Side chains at the interface of a minibinder and a bacterial dioxygenase

A tryptophan in a loop of the target, bacterial 4,5-DOPA dioxygenase extradiol, is the landmark of this site. The starting design, a 66-residue minibinder, gathers side chains from its helix, strands and loops around that ring.

Target sequence: MMPALFVGHGSPMNALSENDFSREWKRLGATIERPRAILAVSAHWLRRGTAVTAMTQPATIHDFYGFPEELFSVQYQAPGSPELARRVADLVGSTALDQEWGLDHGTWSVLVHMYPEANIPVVQLSLDIQLSAQEHYDLGRRLQPLREEGILILGSGDIVHNLGRMDWGRRQGFDWAESVNEQVKQWIKAEDHRSVIDCEKLGGDFKQAIPTPDHFWPLLYVLGASKVGEAMEFFNDAIPFGAISMTGVKIG

Starting binder: MKRFELTLEEVRDVLAEVLGLDPDDFDLDEIVVYSYVSDDTGSVTFAIADKGDENEDNWRFFRVSF

In silico complex, binder last:
């Protein structure tokens, strides 16, 4: 059975960087049993309605401006999988087979390090902006059978994500960011998924650390796809710039 | 959208770790870097300008989502 993996992806410049974060992504790619295909849930594909990429050759999406040409030249030419897309649609229900999206940087900035040969098929599943946190988690539960079919489920986001509170010279999280990140880790360790689902309803530090849900929701898919009692490994447990958590978790 | 002027320490970190530029290619005493934050876009815009150059057509702009 394949693990379920949540990654704090951070900056798209991590695609080009050798740092503690990208070295850990390389290690994960080398140590996880090679998947048959990857289902990625990225914070950067938001839409009305659930969709799954169904093309055979997903494009590499560059949704940034002004950066060095080297970043714009990154191509992650992994094949798609219309077969996996149909399987995902069967499990999830009410899902569009999308031909227009591709692989956004939340996906390829991690995968360039995990699987640099880009020869494992990748399918992306959208985040439906109309769904509640509970409904995102429930979709993750429906996807659990894929883990027995050789599919790596990859959620890519950030537990703490507040662009308005960044301190670009800071190497540590603000106290409120550290507190929320640690509390979410403790709920994950305890398998207290109810608290993780409901934390968006908390005010105070939770609202400050998670002002919008888009980077948090991918975690709910990974937790939904987990089984009770699976081993857990946290990695990249740091909060650069005060308010962007790189914390990841491998379940199984 | 609010504009913030970065401190010297922030400038080095942003150039290197966020923008993928070499800080040693710049005379840090002779530039200013701004960040622009908007609640609506989910992105950050940076601008690099020579100190005293108020003509924004000469500025270098970067936009990134995290």
């Amino acid at each position: 059975m394949m693990p379920a993996l949540f990654v704090g992806h951070g900056s798209p410049m991590n695609a080009l960087s050798e740092n503690d974060f990208s070295r850990e992504w390389k290690r994960l790619g080398a140590t996880i049993e090679r998947p048959r295909a990857i289902l990625a849930v990225s914070a950067h594909w938001l839409r009305r309605g659930t969709a799954v990429t169904a093309m055979t050759q997903p494009a590499t999406i560059h949704d940034f401006y002004g950066f060095p040409e080297e970043l714009f030249s990154v191509q992650y030419q992994a094949p798609g999988s219309p077969e996996l897309a149909r399987r995902v649609a069967d499990l999830v229900g009410s899902t569009a087979l999308d031909q227009e999206w591709g692989l956004d940087h939340g996906t390829w900035s991690v995968l360039v390090h995990m699987y640099p040969e880009a020869n494992i098929p990748v399918v992306q599943l959208s985040l439906d902006i109309q769904l509640s946190a509970q409904e995102h988690y429930d979709l993750g539960r429906r996807l659990q059978p894929l883990r027995e079919e050789g599919i790596l489920i990859l959620g890519s986001g950030d537990i703490v994500h507040n662009l308005g509170r960044m301190d670009w010279g800071r190497r540590q999280g603000f106290d409120w960011a550290e507190s929320v990140n640690e509390q979410v880790k403790q709920w994950i360790k305890a398998e207290d998924h109810r608290s993780v689902i409901d934390c968006e309803k908390l005010g105070g530090d939770f609202k400050q650390a998670i002002p919008t849900p888009d980077h948090f929701w991918p975690l709910l898919y990974v937790l939904g796809a987990s089984k009770v009692g699976e081993a857990m490994e946290f990695f990249n447990d740091a909060i650069p710039f005060g308010a962007i958590s790189m914390t990841g978790v491998k379940i199984g | 959208m609010k504009r913030f002027e970065l401190t010297l320490e922030e400038v080095r970190d942003v150039l290197a770790e966020v923008l993928g530029l070499d800080p040693d290619d710049f005379d840090l005493d002779e530039i200013v870097v701004y960040s622009y934050v908007s609640d609506d876009t989910g992105s950050v815009t940076f601008a690099i300008a020579d100190k005293g150059d108020e003509n924004e057509d000469n500025w270098r702009f970067f936009r990134v989502s995290f």

All structures and outcomes here are computational predictions, judged at the interface rather than measured.

The tryptophan is the target's W168, and the binder meets it with L6, E10, V14, V18, V44, F46 and F66. Nearby, the binder's third strand runs along the target loop spanning Y65 to P68. Each design below changes binder residues in the current lead, the best design so far, and is compared with it. The starting binder is the first lead.

The predicted affinity conferred by V37->A and V44->A trails that of the current lead by a wide margin. V37, in the first strand, grazes the target's L163 and G164, while V44, in the second, rests on target residues L163 and W168. With both shortened, the binder cannot be placed reliably. Lost hydrophobic bulk may undermine the interface or the fold, though neither change can be blamed alone. Both valines stay.

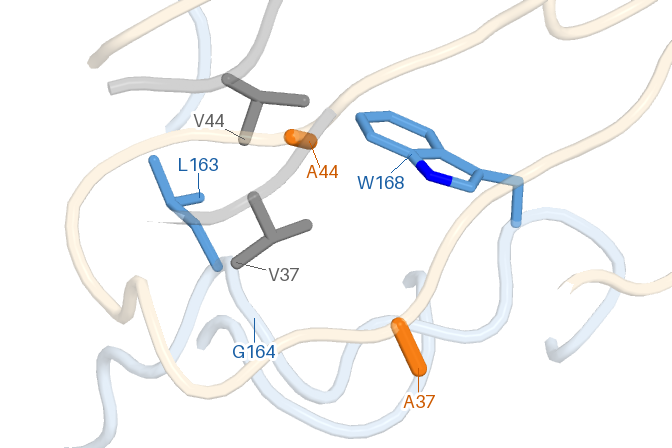
V37->A and V44->A, with old side chains in gray, new ones in orange, and target residues L163, G164 and W168 in blue. These views use one predicted model apiece and draw its polar contacts as dashes; the description keeps to bonds found in a majority of the models.

For the D13->I variant, the computed verdict is beneficial. This helix position gives up a salt bridge to the target's R171 and instead lies against its G169 and F241. An exposed salt bridge often earns little, because water already satisfies both charges, so an uncharged side chain may be the better bargain. This design becomes the current lead.

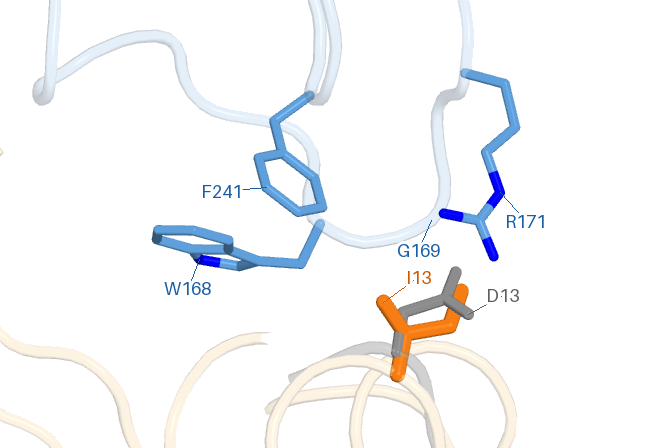
D13->I beside target residues W168, G169, R171 and F241.

Were the binder to take on V18->K, the predicted result would be a severe loss of binding. V18 extends from the helix to the target's W168 and F241, whereas the lysine variant finds no dependable binding position. Burying a charge among aromatic rings probably costs too much, and the valine is kept.

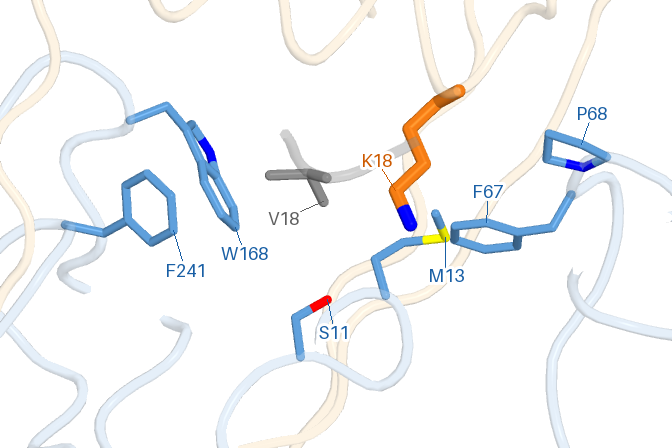
V18->K, laid onto the earlier design's pose, with target residues including M13, F67, W168 and F241.

With E10->V and G42->W, modelled affinity falls below that of the current lead. In the helix, E10 leans on the target's W168 and hydrogen bonds to its backbone, despite the like charge of target D167 nearby. Valine keeps only the packing. The new loop tryptophan merely skims the target's L163 and D214, and binder I13 loses its hold on target G169 and F241. Either change could be responsible, and neither is retained.

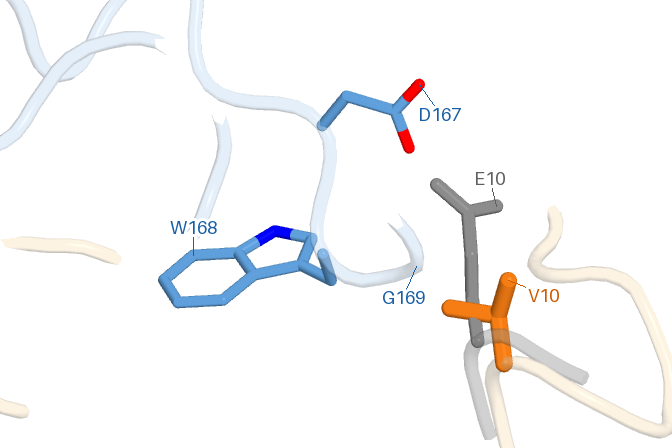
E10->V near target residues D167, W168 and G169.

The variant combining E10->I and F61->I is predicted to be about neutral. I10 lacks the hydrogen bond but touches the target's W168 and G169, and I61, in the third strand, sits more firmly on target Y65 than phenylalanine does. Binder V64 gains target F64, while binder I13 again loses its packing. Gains and losses may cancel, and the current lead stands.

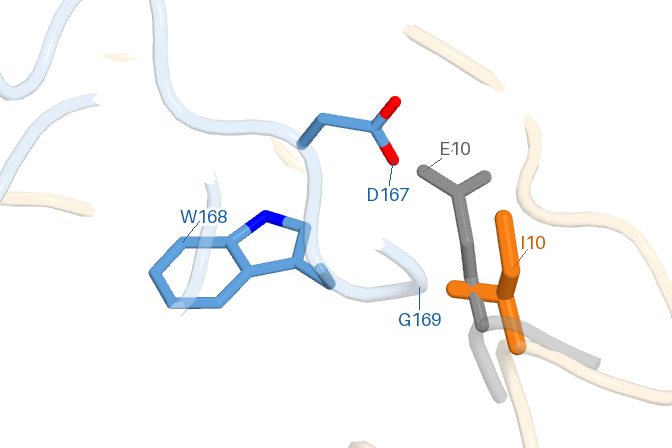
E10->I with the target's D167, W168 and G169.

Adopting L19->F and T41->S would bring a large loss of predicted binding. At the end of the helix, both leucine and phenylalanine contact the target's F67. In the binder loop, serine brushes target L163, where threonine has no lasting partner. These small differences do not explain so large a drop, and the pair is set aside.

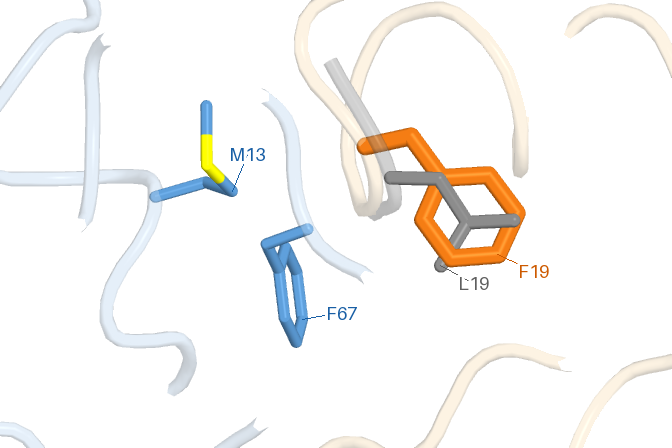
L19->F next to target residues M13 and F67.

The affinity expected from G42->N and V64->L roughly equals that of the current lead. The loop asparagine hydrogen bonds to the target's D214, and the strand leucine covers target P12 and F67 just as valine does. Binder F66 picks up target M166, but binder I13 and V18 both part from target F241. The new contacts may only repay that loss, and neither change carries forward.

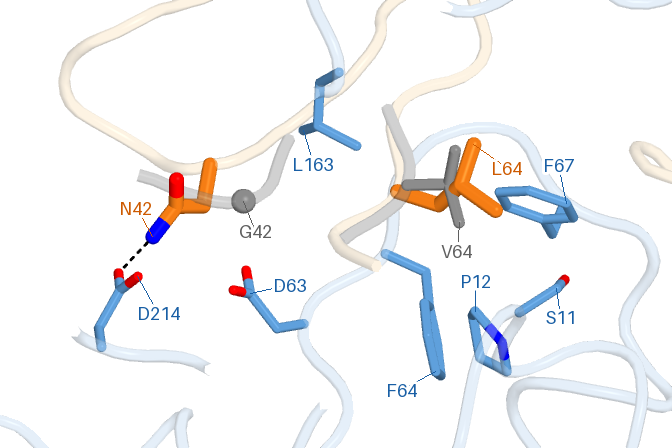
G42->N and V64->L among target residues including P12, F67, L163 and D214.

On I13->E together with R63->K, the computed verdict is detrimental. E13 nestles against the target's W168 and F241 and pairs with its R171, but binder E17 loses its own salt bridge to that arginine. In the third strand, K63 keeps the backbone hydrogen bond to target Y65 and adds packing there, while binder S65 gains a bond to the backbone of target D63. The result fits a dislike of acids at binder position 13, although the lysine's share is unknown. The current lead is unchanged.

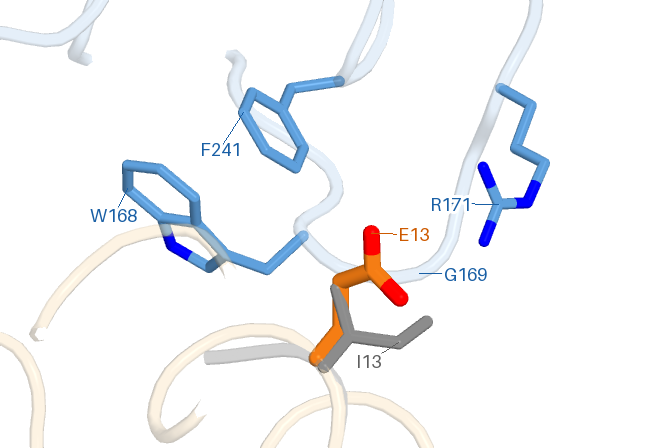
I13->E alongside target residues W168, G169, R171 and F241.

Were the helix to carry V14->L, modelled binding would weaken. Both side chains press on the target's W168, so the contacts alone offer no explanation. Leucine may simply be too long for a space that valine already fills, and V14 remains.

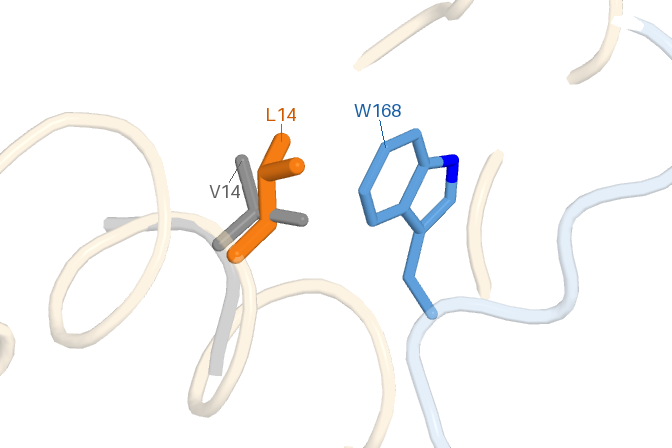
V14->L against the target's W168.

The predicted affinity with L21->D falls short of the current lead's. L21, in the loop after the helix, lies on the target's P68, which aspartate hardly reaches. A proline ring offers a nonpolar face and no partner for a carboxylate, which probably accounts for the loss. The leucine stays.

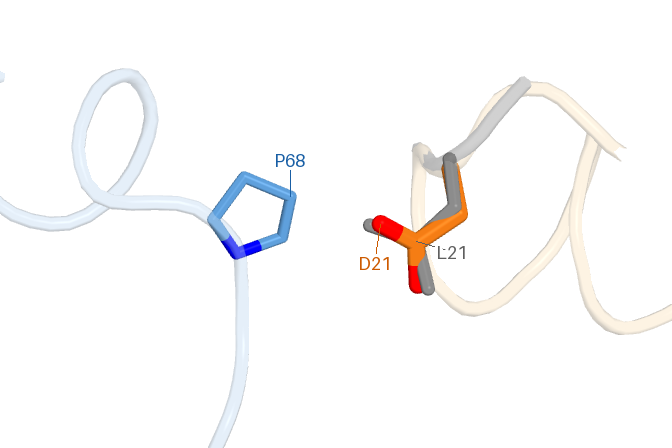
L21->D beside the target's P68.

For L19->F alone, the computed verdict is strongly detrimental. The side chain's contact shifts from the target's F67 to its P68, and binder F66 gains target M166. This design isolates one half of the earlier pair, showing that phenylalanine is enough for a large predicted loss without T41->S. The rigid ring may fit poorly where leucine sits, and it is not retained.

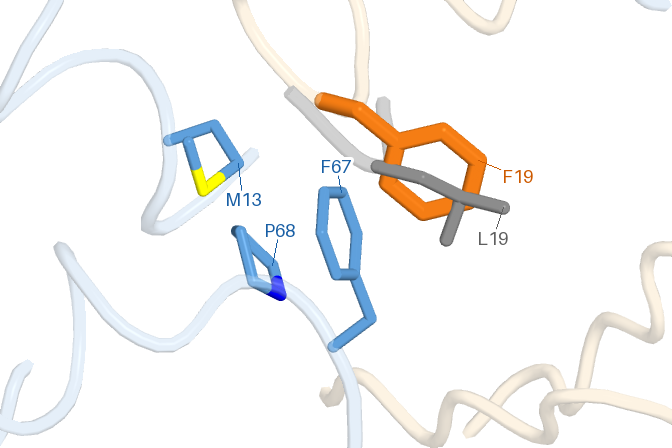
L19->F with target residues M13, F67 and P68.

Giving the binder G20->N would leave predicted binding essentially unchanged. This loop glycine only grazes the target's M13 and P68, whereas asparagine settles on target M13 and L16, and binder F66 reaches target I244. The added contacts bring no evident benefit, so the current lead keeps its glycine.

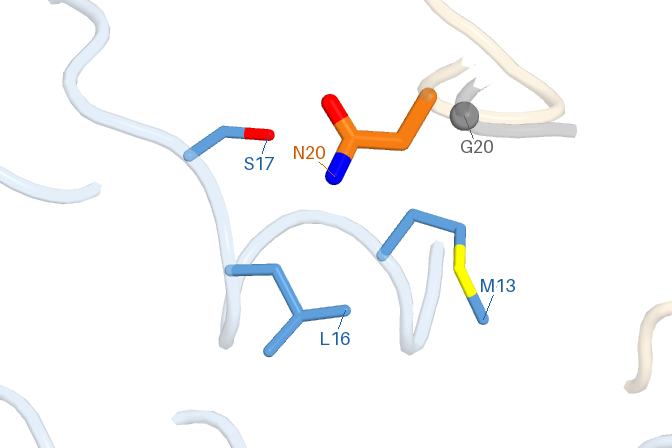
G20->N near target residues M13, L16 and S17.

The modelled affinity conferred by S35->L trails that of the current lead. From the first strand, neither side chain makes more than glancing contact with the target's W168, but in the variant binder V64 leaves target P12. The extra bulk may shift how the sheet sits without adding useful packing. The serine is kept.

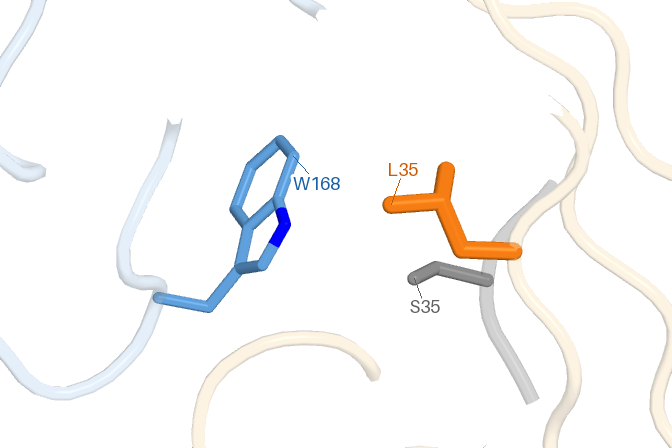
S35->L and the target's W168.

The variant with E9->F and F46->M is computed to be detrimental. In the helix, F9 turns a faint contact with the target's G169 into a firm one. In the second strand, M46 still meets target W168, though a flexible chain now replaces an aromatic ring, and binder I13 loses target F241. The missing ring is a plausible cause, but the two effects cannot be separated. Both changes are dropped.

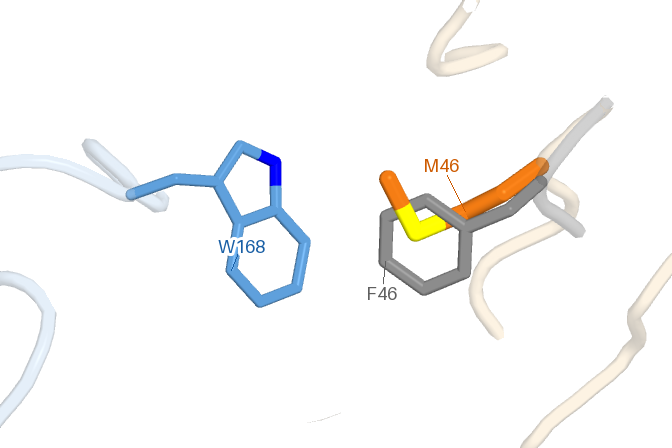
F46->M next to the target's W168.

Were the binder to take on F4->R and I13->S, the result would be a large improvement in predicted binding. F4, in the opening loop, has no stable target partner, whereas arginine hydrogen bonds to the backbone of the target's M166. S13 trades packing on target G169 and F241 for a bond to the backbone of target W168. Elsewhere, binder E9 gains target G169 and binder F66 gains target I244, while binder V44 releases target L163. Loops often leave backbone groups free for polar partners, which may explain the gain, though the credit belongs to the pair. This design becomes the current lead.

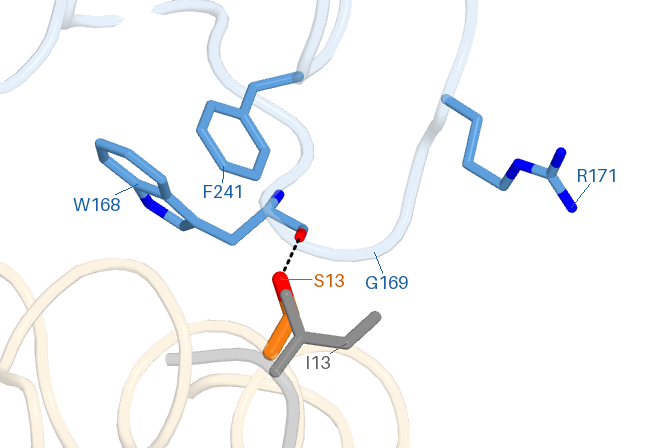
I13->S among target residues W168, G169, R171 and F241.

The affinity expected from L19->Y is lower than that of the current lead. Leucine touches the target's F67, while tyrosine spreads across its G66, F67 and P68 and hydrogen bonds to the G66 backbone. However, binder V18 loses target F241. As with phenylalanine, an aromatic ring seems too bulky for this end of the helix, and L19 stays.

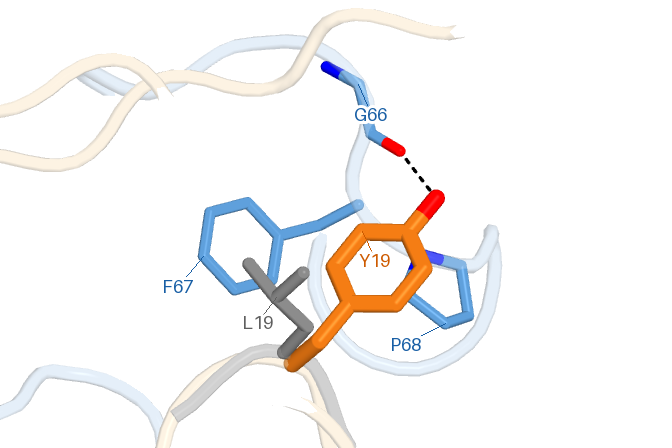
L19->Y alongside target residues G66, F67 and P68.

For E17->L, the computed verdict is inconsequential. In the current lead, this helix glutamate only skims the target's S11, M13 and F241. Leucine makes fuller contact with F241 for no clear return, suggesting a tolerant position. The glutamate is retained.

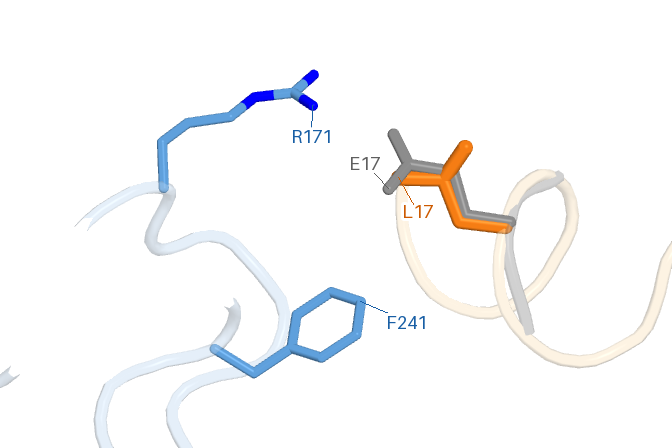
E17->L with the target's R171 and F241.

Introducing T41->L would improve predicted binding. Threonine in this loop makes no lasting contact, but leucine reaches the target's P211, while binder F66 gives up target I244. The longer nonpolar side chain probably helps by covering the proline ring and extending the interface. This design becomes the current lead.

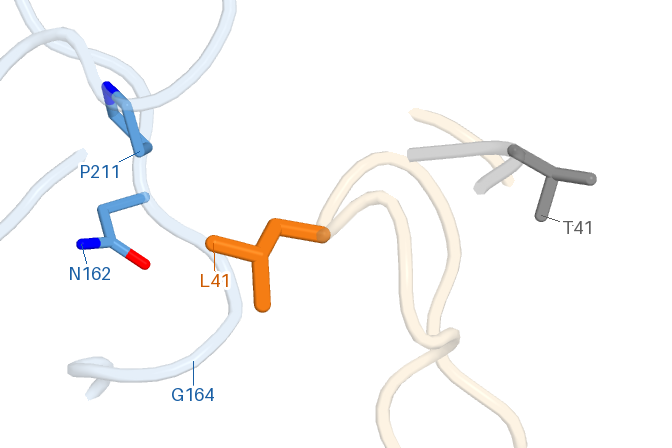
T41->L, with the old binder laid onto the new pose, near target residues N162, G164 and P211.

That last design is the best overall. It differs from the start by F4->R, D13->S and T41->L, its predicted binding is far better, and its interface is modelled with confidence.

Final binder: MKRRELTLEEVRSVLAEVLGLDPDDFDLDEIVVYSYVSDDLGSVTFAIADKGDENEDNWRFFRVSF

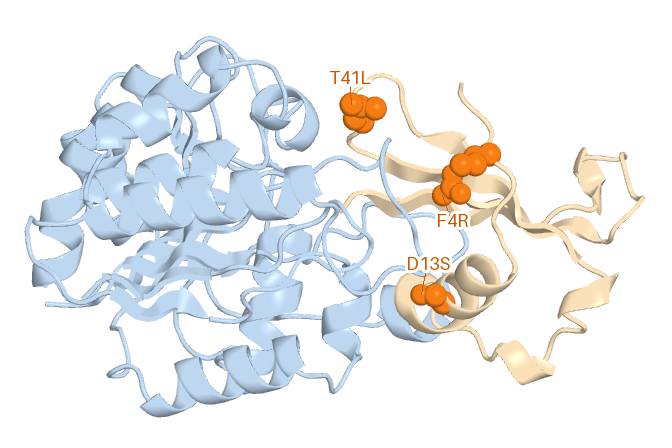
The whole final complex, with the target in pale blue, the binder in pale orange, and side chains that differ from the start as orange spheres.

The predictions favor a snug hydrophobic cradle for the target's W168, built from binder L6, V14, V18, V44, F46 and F66, with V37 on the target's L163 and G164. At the other main patch, they favor leucines at binder positions 19 and 21, against target F67 and P68. The binder's F62 and V64 add packing there, while the backbones of its R63, S65 and F66 hydrogen bond to target Y65 and a group of target histidines.

Around this core, the predictions favor arginine at binder position 4 together with serine at 13, both bonding to the backbone of the target's tryptophan loop, as binder E10 also does. They also favor leucine at binder position 41 to cover target P211. Binder positions 17 and 20 accept the alternatives tried, with no clear gain.

They disfavor charge at binder positions 18 and 21, aromatic rings at 19, leucine in place of the smaller residues at 14 and 35, shrinking 37 and 44 together, and probably an acid at 13. Extra contacts alone are a poor guide to predicted binding here, so each one needs weighing against what it displaces.